# Editing a nanobody against the small subunit of 3-isopropylmalate dehydratase

The starting design was a 114-residue nanobody set against strands, loops and a short helix of its target, the small subunit of a bacterial 3-isopropylmalate dehydratase.

Target sequence: MKELNPLHPVRGRAWVFGDDVNTDVIHPPSFFSLDREVVKRGLFHEFNPELQPAIVPGDMIIGGRNFGCGSSRETSIQSLLLNRIAAIVAVDFARIFYRSATNNALPCVSFADPADRHRIKAGQRIELDFDTWTLHTDADDHIALEPPGAFVQRIWRAGGLLEILDKREKIGSG

Starting nanobody: QVQLQESGGGLVQAGGSLRLSCAASGSISRFIRAGWYRQAPGKQREFVAISSETGSLYAGSVKGRFTISRDNAKNTVYLQMNSLEPEDTAVYYCNVDTERGEYWGQGTQVTVSA

Computed backbone of the complex, before any changes:
């Protein structure tokens, strides 16, 4: 069995949201499409249509409670991935959203202390360290995150659930 | 290395306007994102405006009053600030993201009197 690849720290700017960011806020139905560019442009479109054009690969989303609530929407995860959001850090996540994001190797990490969500400001540069499970800000804050369980970490390091299943067929389970 | 130099700050009465400039020099890579941040006394530095290749984003407190723009030929980023309020008083910092890293200017003081 081969060792899984380490997750390297990710760096980007934080875009900050409140509680109950539902799947329609993340990706509105008017942007459902087989065209990936349409799906990509829909990210947060009804919340703030100027946000998606300002996002750069590596940026991160900061949320509150119940991130990804509402109906399960594959395009919500697809749009986040197409915009190359490196991670979502929130107080907690809706169960179906968390599972779908994890299966697609989009890290969703909780604050160890929910109050720490308020220590991050919009546009602030942050770094997420997957070895120490901390989020570092350019104001020298070190914010503790809740490490996920070993199976979730394995999925993220493999690049998604399908990557684990494919590797088990060829080289064994990891 | 990229060096950033802000200019255009100063003292202005409420309701007035200022135009900030940020000139970049040195070993300049393509600007992925350029922006303005500000820090008032006793407060954390906060996002004001960011310009990417595909769009611009403004903090809610300045939207409609401030406009970010770029002159890529001069490697210069501008912030047009209209309808200034005393709450806009701060040191304004230019920031750019490049493939080689992030760079900050030294800041320029903007003071808005009542």
């Amino acid at each position: 069995m081969k060792e899984l690849n380490p997750l390297h720290p990710v760096r980007g700017r934080a875009w900050v949201f409140g509680d109950d960011v539902n799947t329609d806020v993340i990706h509105p139905p008017s942007f459902f499409s087989l065209d990936r560019e349409v799906v990509k442009r829909g990210l947060f479109h009804e919340f703030n249509p100027e946000l998606q054009p300002a996002i750069v690969p590596g940026d991160m989303i900061i949320g509150g409670r119940n991130f990804g609530c509402g109906s399960s929407r594959e395009t919500s995860i697809q749009s986040l991935l197409l915009n190359r959001i490196a991670a979502i850090v929130a107080v907690d996540f809706a169960r179906i959203f968390y599972r779908s994001a994890t299966n697609n190797a989009l890290p969703c990490v909780s604050f160890a202390d929910p109050a720490d969500r308020h220590r991050i400001k919009a546009g602030q540069r942050i770094e997420l360290d997957f070895d120490t499970w901390t989020l570092h800000t350019d104001a020298d804050d070190h914010i503790a995150l809740e490490p996920p369980g070993a199976f979730v970490q394995r999925i993220w390091r493999a690049g998604g659930l399908l990557e684990i299943l494919d590797k088990r067929e060829k080289i064994g389970s990891g | 290395q990229v060096q950033l130099q802000e200019s255009g700050g100063g003292l202005v009465q409420a309701g007035g306007s200022l135009r900030l400039s940020c000139a970049a020099s040195g070993s300049i890579s393509r600007f992925i994102r350029a922006g303005w941040y500000r820090q008032a006394p006793g407060k954390q530095r906060e996002f004001v405006a960011i310009s990417s290749e595909t769009g611009s984003l403004y903090a809610g407190s300045v939207k409609g009053r401030f406009t970010i723009s770029r002159d890529n030929a001069k490697n210069t980023v501008y912030l047009q600030m209209n309808s200034l309020e005393p709450e806009d008083t701060a040191v304004y910092y230019c920031n750019v993201d490049t493939e080689r890293g992030e760079y900050w200017g030294q800041g320029t003081q903007v003071t808005v009197s009542a």

All structures and changes in binding were predicted by computation, and none was checked by measurement. Numbering is sequential along each chain and follows no antibody scheme.

The binder's CDR3 faced two strand arginines of the target: Asp97 and Glu102 formed salt bridges with Arg13 and Arg125, while Asn95 and framework Tyr37 hydrogen-bonded to Arg13. Binder Phe47, Ile50 and Leu57 gathered around target Trp15, and CDR2 lay along the target helix from Glu50 to Ala54. CDR1 rested on target Val56. Each step began from the best design so far, called the parent.

## Step 1: leucine 57 to tyrosine

When leucine 57 to tyrosine was evaluated, the binder was predicted to bind far more weakly than the parent. In CDR2, Leu57 had nestled among target Trp15, Glu50, Leu51 and Ala54. Tyrosine kept only Trp15 and Ala54, and binder Phe47 lost its own contact with Trp15, suggesting that the larger ring disturbed the surrounding packing. The edit was dropped.

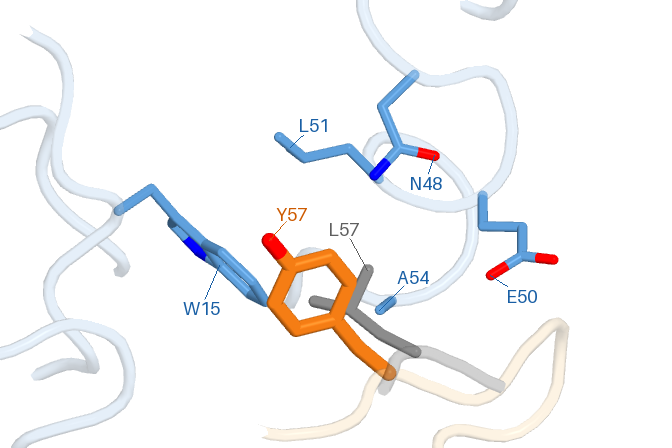
Leucine 57 to tyrosine, with the old side chain gray, the new one orange, and target residues including Trp15, Leu51 and Ala54 blue. In every panel, a dashed line is a polar contact in that particular model; the discussion ignores those that don't recur across predictions.

## Step 2: glutamate 102 to tryptophan

Glutamate 102 to tryptophan was predicted to leave the binder holding the target much less tightly. This CDR3 glutamate had paired with target Arg13 and Arg125, and the variant could not be placed reliably. Tryptophan can stack against arginine, but that apparently did not make up for the missing negative charge. Glu102 stayed.

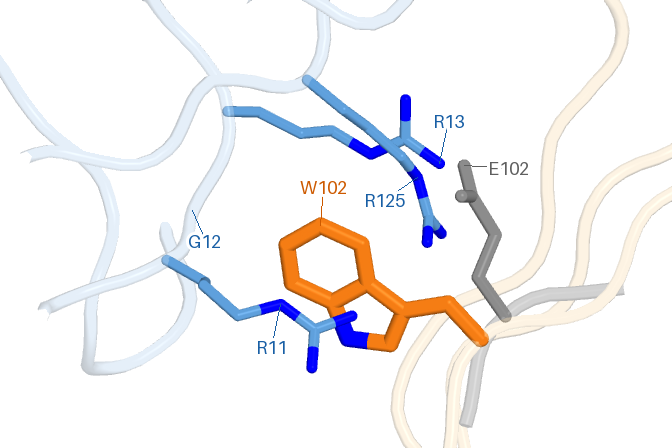
Glutamate 102 to tryptophan, beside target Arg13 and Arg125.

## Step 3: arginine 33 to isoleucine and tyrosine 58 to arginine

With arginine 33 to isoleucine and tyrosine 58 to arginine, the binder was expected to bind far less avidly. In CDR1, isoleucine still touched target Arg13 and Val56 and removed a positive charge near the target's arginines, but it gave up the salt bridge to Asp59 and the hydrogen bond to the Ala54 backbone.

In CDR2, Arg58 formed a salt bridge with target Glu50, which tyrosine had only grazed, while binder Lys63 lost its bridge to that residue. Binder Ile32 and Thr54 also lost their packing against target Val56 and Pro53, respectively. The losses seemingly outweighed the gains, and neither edit was kept.

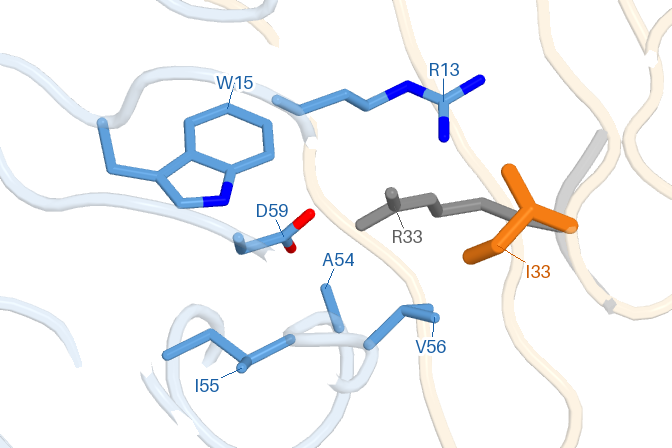
Arginine 33 to isoleucine, among target Arg13, Ala54, Val56 and Asp59.

## Step 4: serine 52 to isoleucine and leucine 57 to tyrosine

As for serine 52 to isoleucine with leucine 57 to tyrosine, predicted binding got much worse. No dependable pose emerged. Isoleucine lacks the hydroxyl with which Ser52, in CDR2, could bond to the backbone of target Pro53. Tyr57 had already been costly alone, however, so the share due to position 52 was unclear. The parent stood.

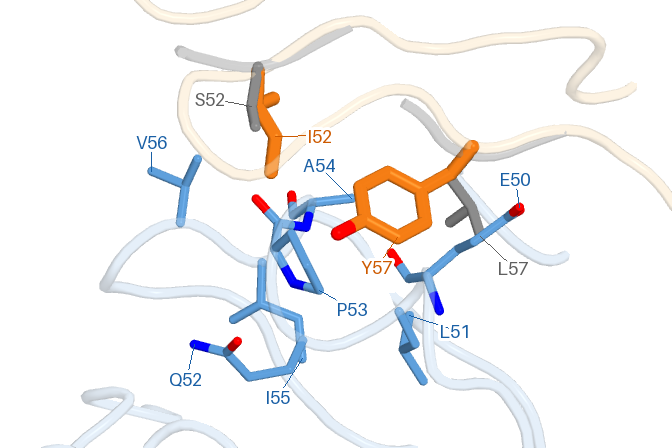
Serine 52 to isoleucine and leucine 57 to tyrosine, overlaid on the parent's pose along target Glu50 to Val56.

## Step 5: arginine 33 to isoleucine and serine 52 to arginine

The computed change in binding for arginine 33 to isoleucine with serine 52 to arginine was a large decrease. In the parent, Arg33 bonded to target Asp59 and Ala54, and Ser52 to target Pro53. The variant's placement was uncertain, but an arginine at position 52 presumably could not do the work of either original residue. Both edits were discarded.

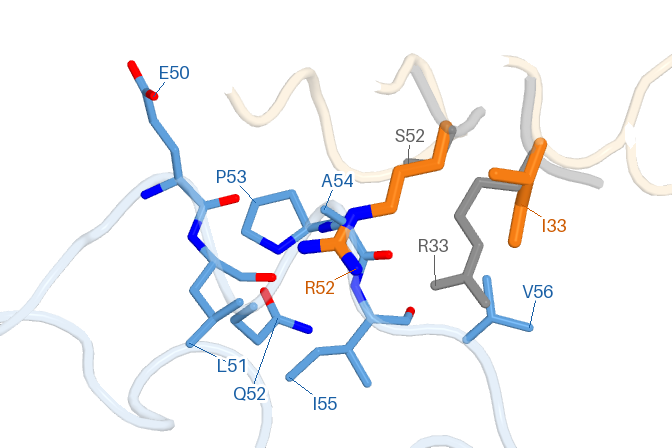
Arginine 33 to isoleucine and serine 52 to arginine, overlaid on the parent's pose near target Pro53, Ala54 and Val56.

## Step 6: threonine 54 to valine and leucine 57 to arginine

In the model, threonine 54 to valine with leucine 57 to arginine appeared to leave the binder far worse at binding. Valine resembles threonine in shape but cannot make its side-chain hydrogen bond to the target Pro53 backbone, and arginine brought charge to a position that had packed against target Trp15 and Leu51. Either could have mattered, and there was no trustworthy structure to consult. The parent was retained.

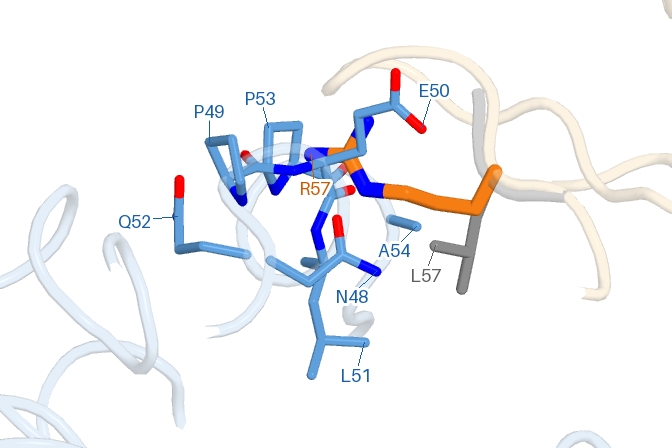
Leucine 57 to arginine, overlaid on the parent's pose beside target Asn48 to Ala54.

## Step 7: threonine 54 to tryptophan and serine 56 to leucine

Evaluated together, threonine 54 to tryptophan and serine 56 to leucine gave much weaker predicted binding than the parent. Thr54 had lain against target Pro53 and bonded to its backbone, whereas Ser56 merely brushed target Glu50. Bulky hydrophobic groups may have crowded this turn of CDR2, though the variant had no reliable pose to confirm it. Neither edit went forward.

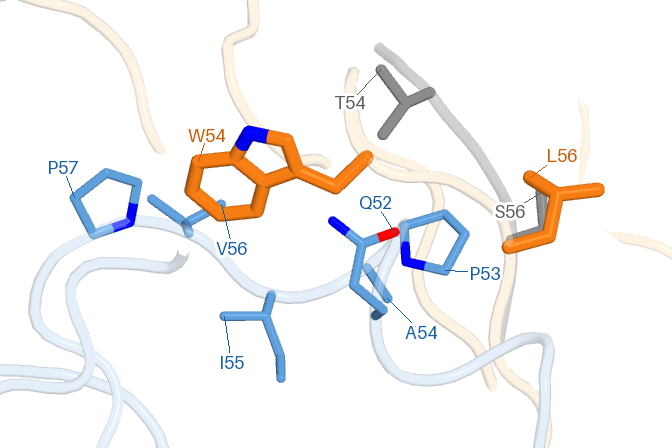
Threonine 54 to tryptophan and serine 56 to leucine, overlaid on the parent's pose near target Gln52 to Pro57.

## Step 8: leucine 57 to phenylalanine

Leucine 57 to phenylalanine left the binder, by prediction, binding far less tightly. The ring kept target Trp15, Glu50 and Leu51 but lost Ala54. Binder Ser52 gained contact with target Ala54, and binder Gly55 a backbone hydrogen bond with target Pro53, yet Phe47 again parted from target Trp15. Since phenylalanine has no hydroxyl, the ring itself was the likely difficulty with tyrosine too. Leu57 remained.

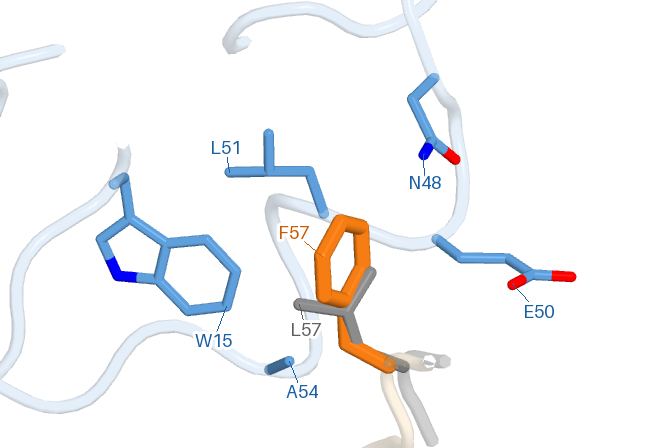
Leucine 57 to phenylalanine, among target Trp15, Glu50, Leu51 and Ala54.

## Step 9: aspartate 97 to glutamate

With aspartate 97 to glutamate, the binder was expected to bind more avidly. This CDR3 position formed salt bridges with target Arg13 and Arg125 before and after, so the contacts alone did not explain the gain. The extra methylene may have let the carboxylate reach its partners with less strain. The variant became the parent.

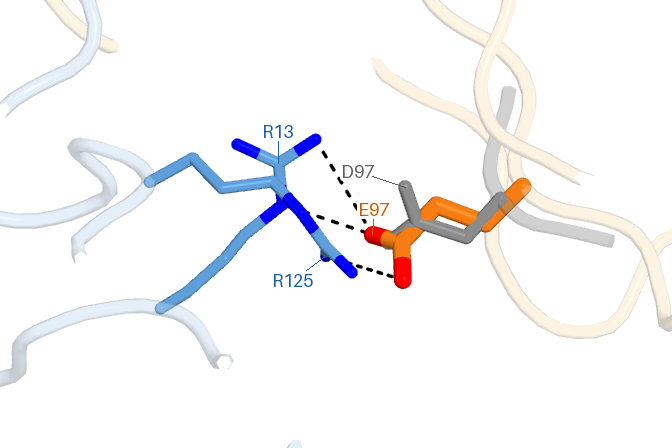
Aspartate 97 to glutamate, with target Arg13 and Arg125.

## Step 10: asparagine 95 to methionine

When it came to asparagine 95 to methionine, modelled binding got better. This CDR3 residue exchanged a hydrogen bond to target Arg13 for packing against it. Arginine offers a hydrocarbon stem and a flat face as well as a charge, and with binder acids already meeting that charge, a flexible nonpolar neighbour was plausibly more useful. Met95 joined Glu97 in the parent.

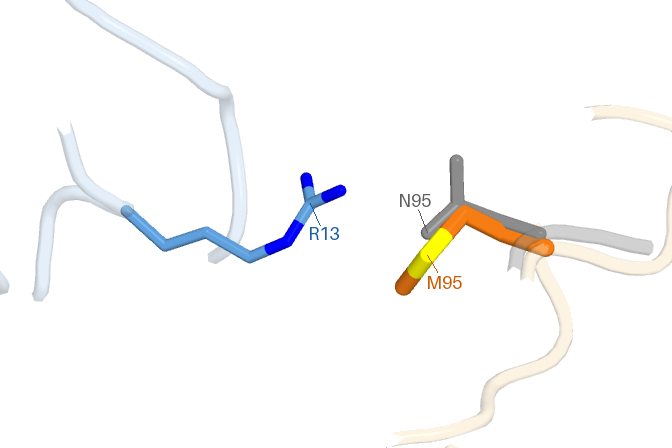
Asparagine 95 to methionine, beside target Arg13.

## Step 11: tyrosine 58 to phenylalanine and glutamate 97 to glutamine

For tyrosine 58 to phenylalanine with glutamate 97 to glutamine, the computed change was a steep fall in binding. The variant could not be positioned with confidence. In the current parent, Glu97 formed a salt bridge with target Arg13 alone, while Tyr58 scarcely met target Glu50. Loss of the charge was thus the likelier cause, although it was not tested separately. Both edits were dropped.

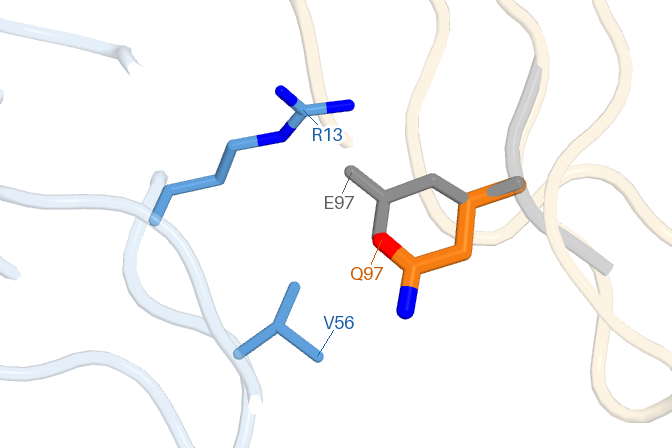
Glutamate 97 to glutamine, with target Arg13 and Val56.

## Step 12: serine 52 to threonine and threonine 54 to arginine

In the model, serine 52 to threonine with threonine 54 to arginine appeared to make the binder better at binding. Thr52 preserved the hydrogen bond to the target Pro53 backbone and, with its added methyl group, now packed against target Ala54. Arg54 kept the bond and packing at Pro53 and also reached the backbone of target Ile55. Each extended the contacts of CDR2, so neither could take sole credit. Both entered the parent.

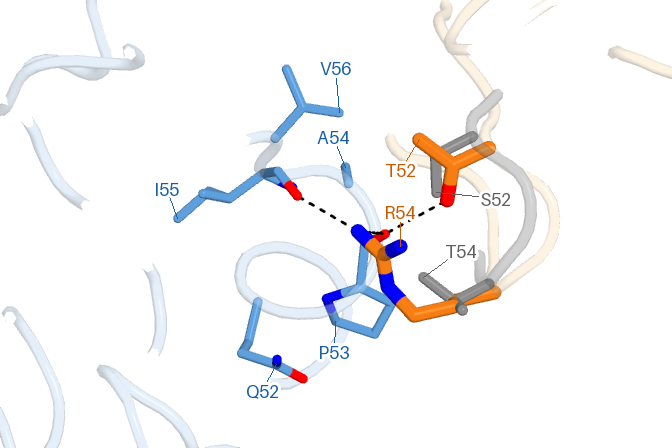
Serine 52 to threonine and threonine 54 to arginine, beside target Pro53, Ala54 and Ile55.

## Step 13: threonine 52 to isoleucine

On evaluation, threonine 52 to isoleucine gave a binder predicted to bind far more weakly than the parent. Its pose was unresolved. Both residues branch at the beta carbon, but isoleucine is larger and has no hydroxyl to offer the target Pro53 backbone. Along with steps 4 and 5, this suggested a need for a small hydrogen-bond donor. Thr52 was kept.

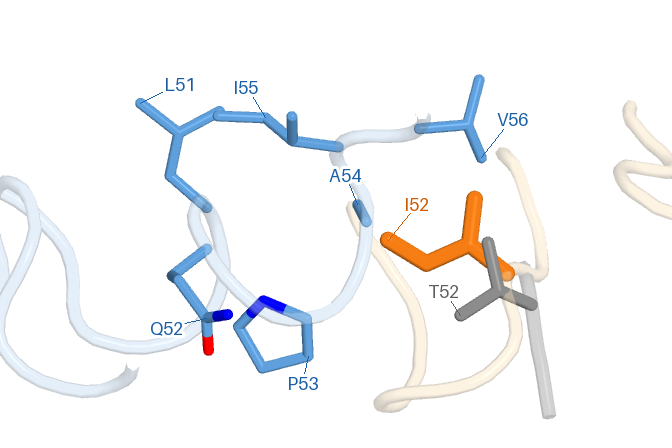
Threonine 52 to isoleucine, overlaid on the parent's pose near target Pro53 and Ala54.

## Step 14: leucine 57 to valine

Leucine 57 to valine was predicted to leave the binder attached less tightly. The shorter side chain still met target Trp15, Glu50 and Ala54 but no longer reached Leu51. Valine seemed to underfill a space that the aromatic rings had crowded, and the parent kept leucine.

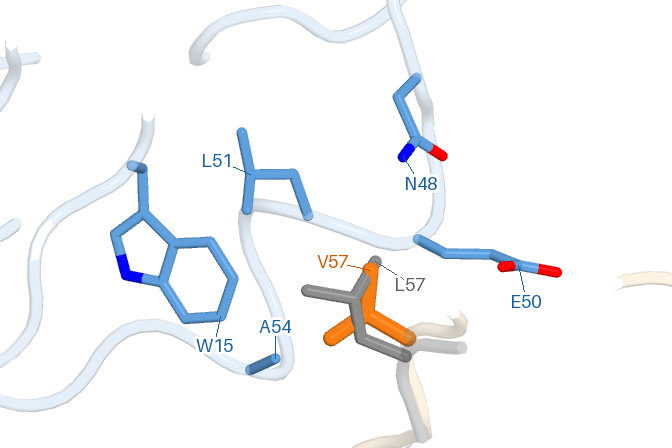
Leucine 57 to valine, among target Trp15, Glu50, Leu51 and Ala54.

## Step 15: arginine 54 to tyrosine

With arginine 54 to tyrosine, the binder was expected to bind much less avidly. Arg54 had donated hydrogen bonds to the target backbone at Pro53 and Ile55. A stiff ring probably could not follow the same path, although no convincing pose was available to show this. Arg54 stayed.

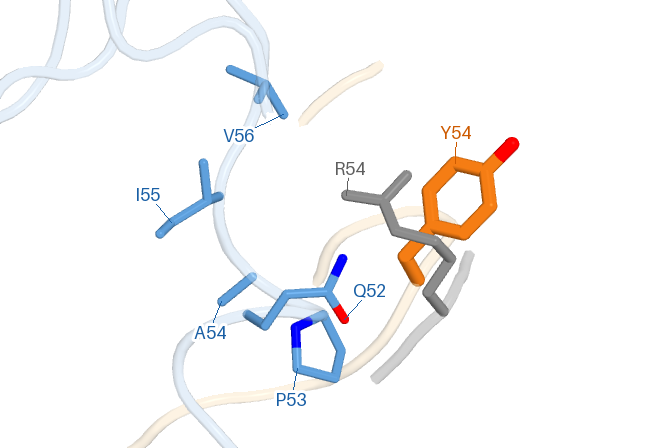
Arginine 54 to tyrosine, overlaid on the parent's pose near target Pro53 and Ile55.

## Step 16: isoleucine 32 to valine and leucine 57 to arginine

As for isoleucine 32 to valine with leucine 57 to arginine, computed binding got far worse. Valine shortened a CDR1 side chain that had rested on target Val56, and arginine replaced the hydrophobic partner of target Trp15 and Leu51. The sensitivity of position 57 made it the stronger suspect, but the pose was uncertain and neither edit was isolated. The parent was unchanged.

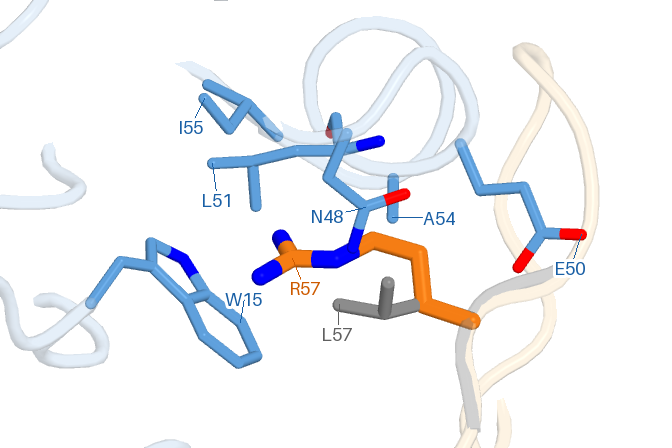
Leucine 57 to arginine, overlaid on the parent's pose near target Trp15, Glu50 and Leu51.

## The resulting design and what the target favors

The best design came from step 12 and was predicted to bind far better than the start. It carried serine 52 to threonine, threonine 54 to arginine, asparagine 95 to methionine and aspartate 97 to glutamate. Its confidently modelled interface also included a salt bridge from framework Arg45 to target Asp138.

Final nanobody: QVQLQESGGGLVQAGGSLRLSCAASGSISRFIRAGWYRQAPGKQREFVAISTERGSLYAGSVKGRFTISRDNAKNTVYLQMNSLEPEDTAVYYCMVETERGEYWGQGTQVTVSA

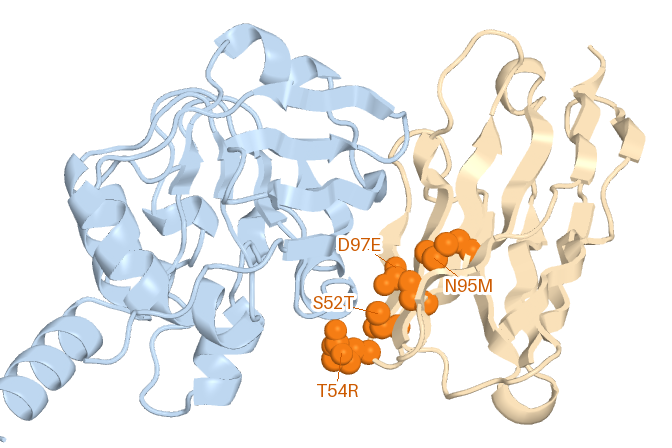
The whole final complex, with the target pale blue, the binder pale orange and side chains that differ from the start as orange spheres.

Around target Arg13 and Arg125, the predictions favored negative charge supported by nonpolar packing: glutamates at binder positions 97 and 102, and methionine at 95. Beside target Trp15, they favored leucine at 57, with binder Phe47 and Ile50 completing the cluster. Along the target backbone from Pro53 to Ile55, they favored hydrogen-bond donors, with a small hydroxyl-bearing threonine at 52 paired with a flexible arginine at 54. Binder Arg33, anchored to target Asp59, seemed worth preserving, though it was only replaced alongside other edits.

The changes to avoid, on these predictions, were removing the CDR3 acids, placing bulky residues at 52 or aromatic rings at 54, and making position 57 shorter, aromatic or charged. The favored edits kept their existing target partners and refined or extended the way they met them.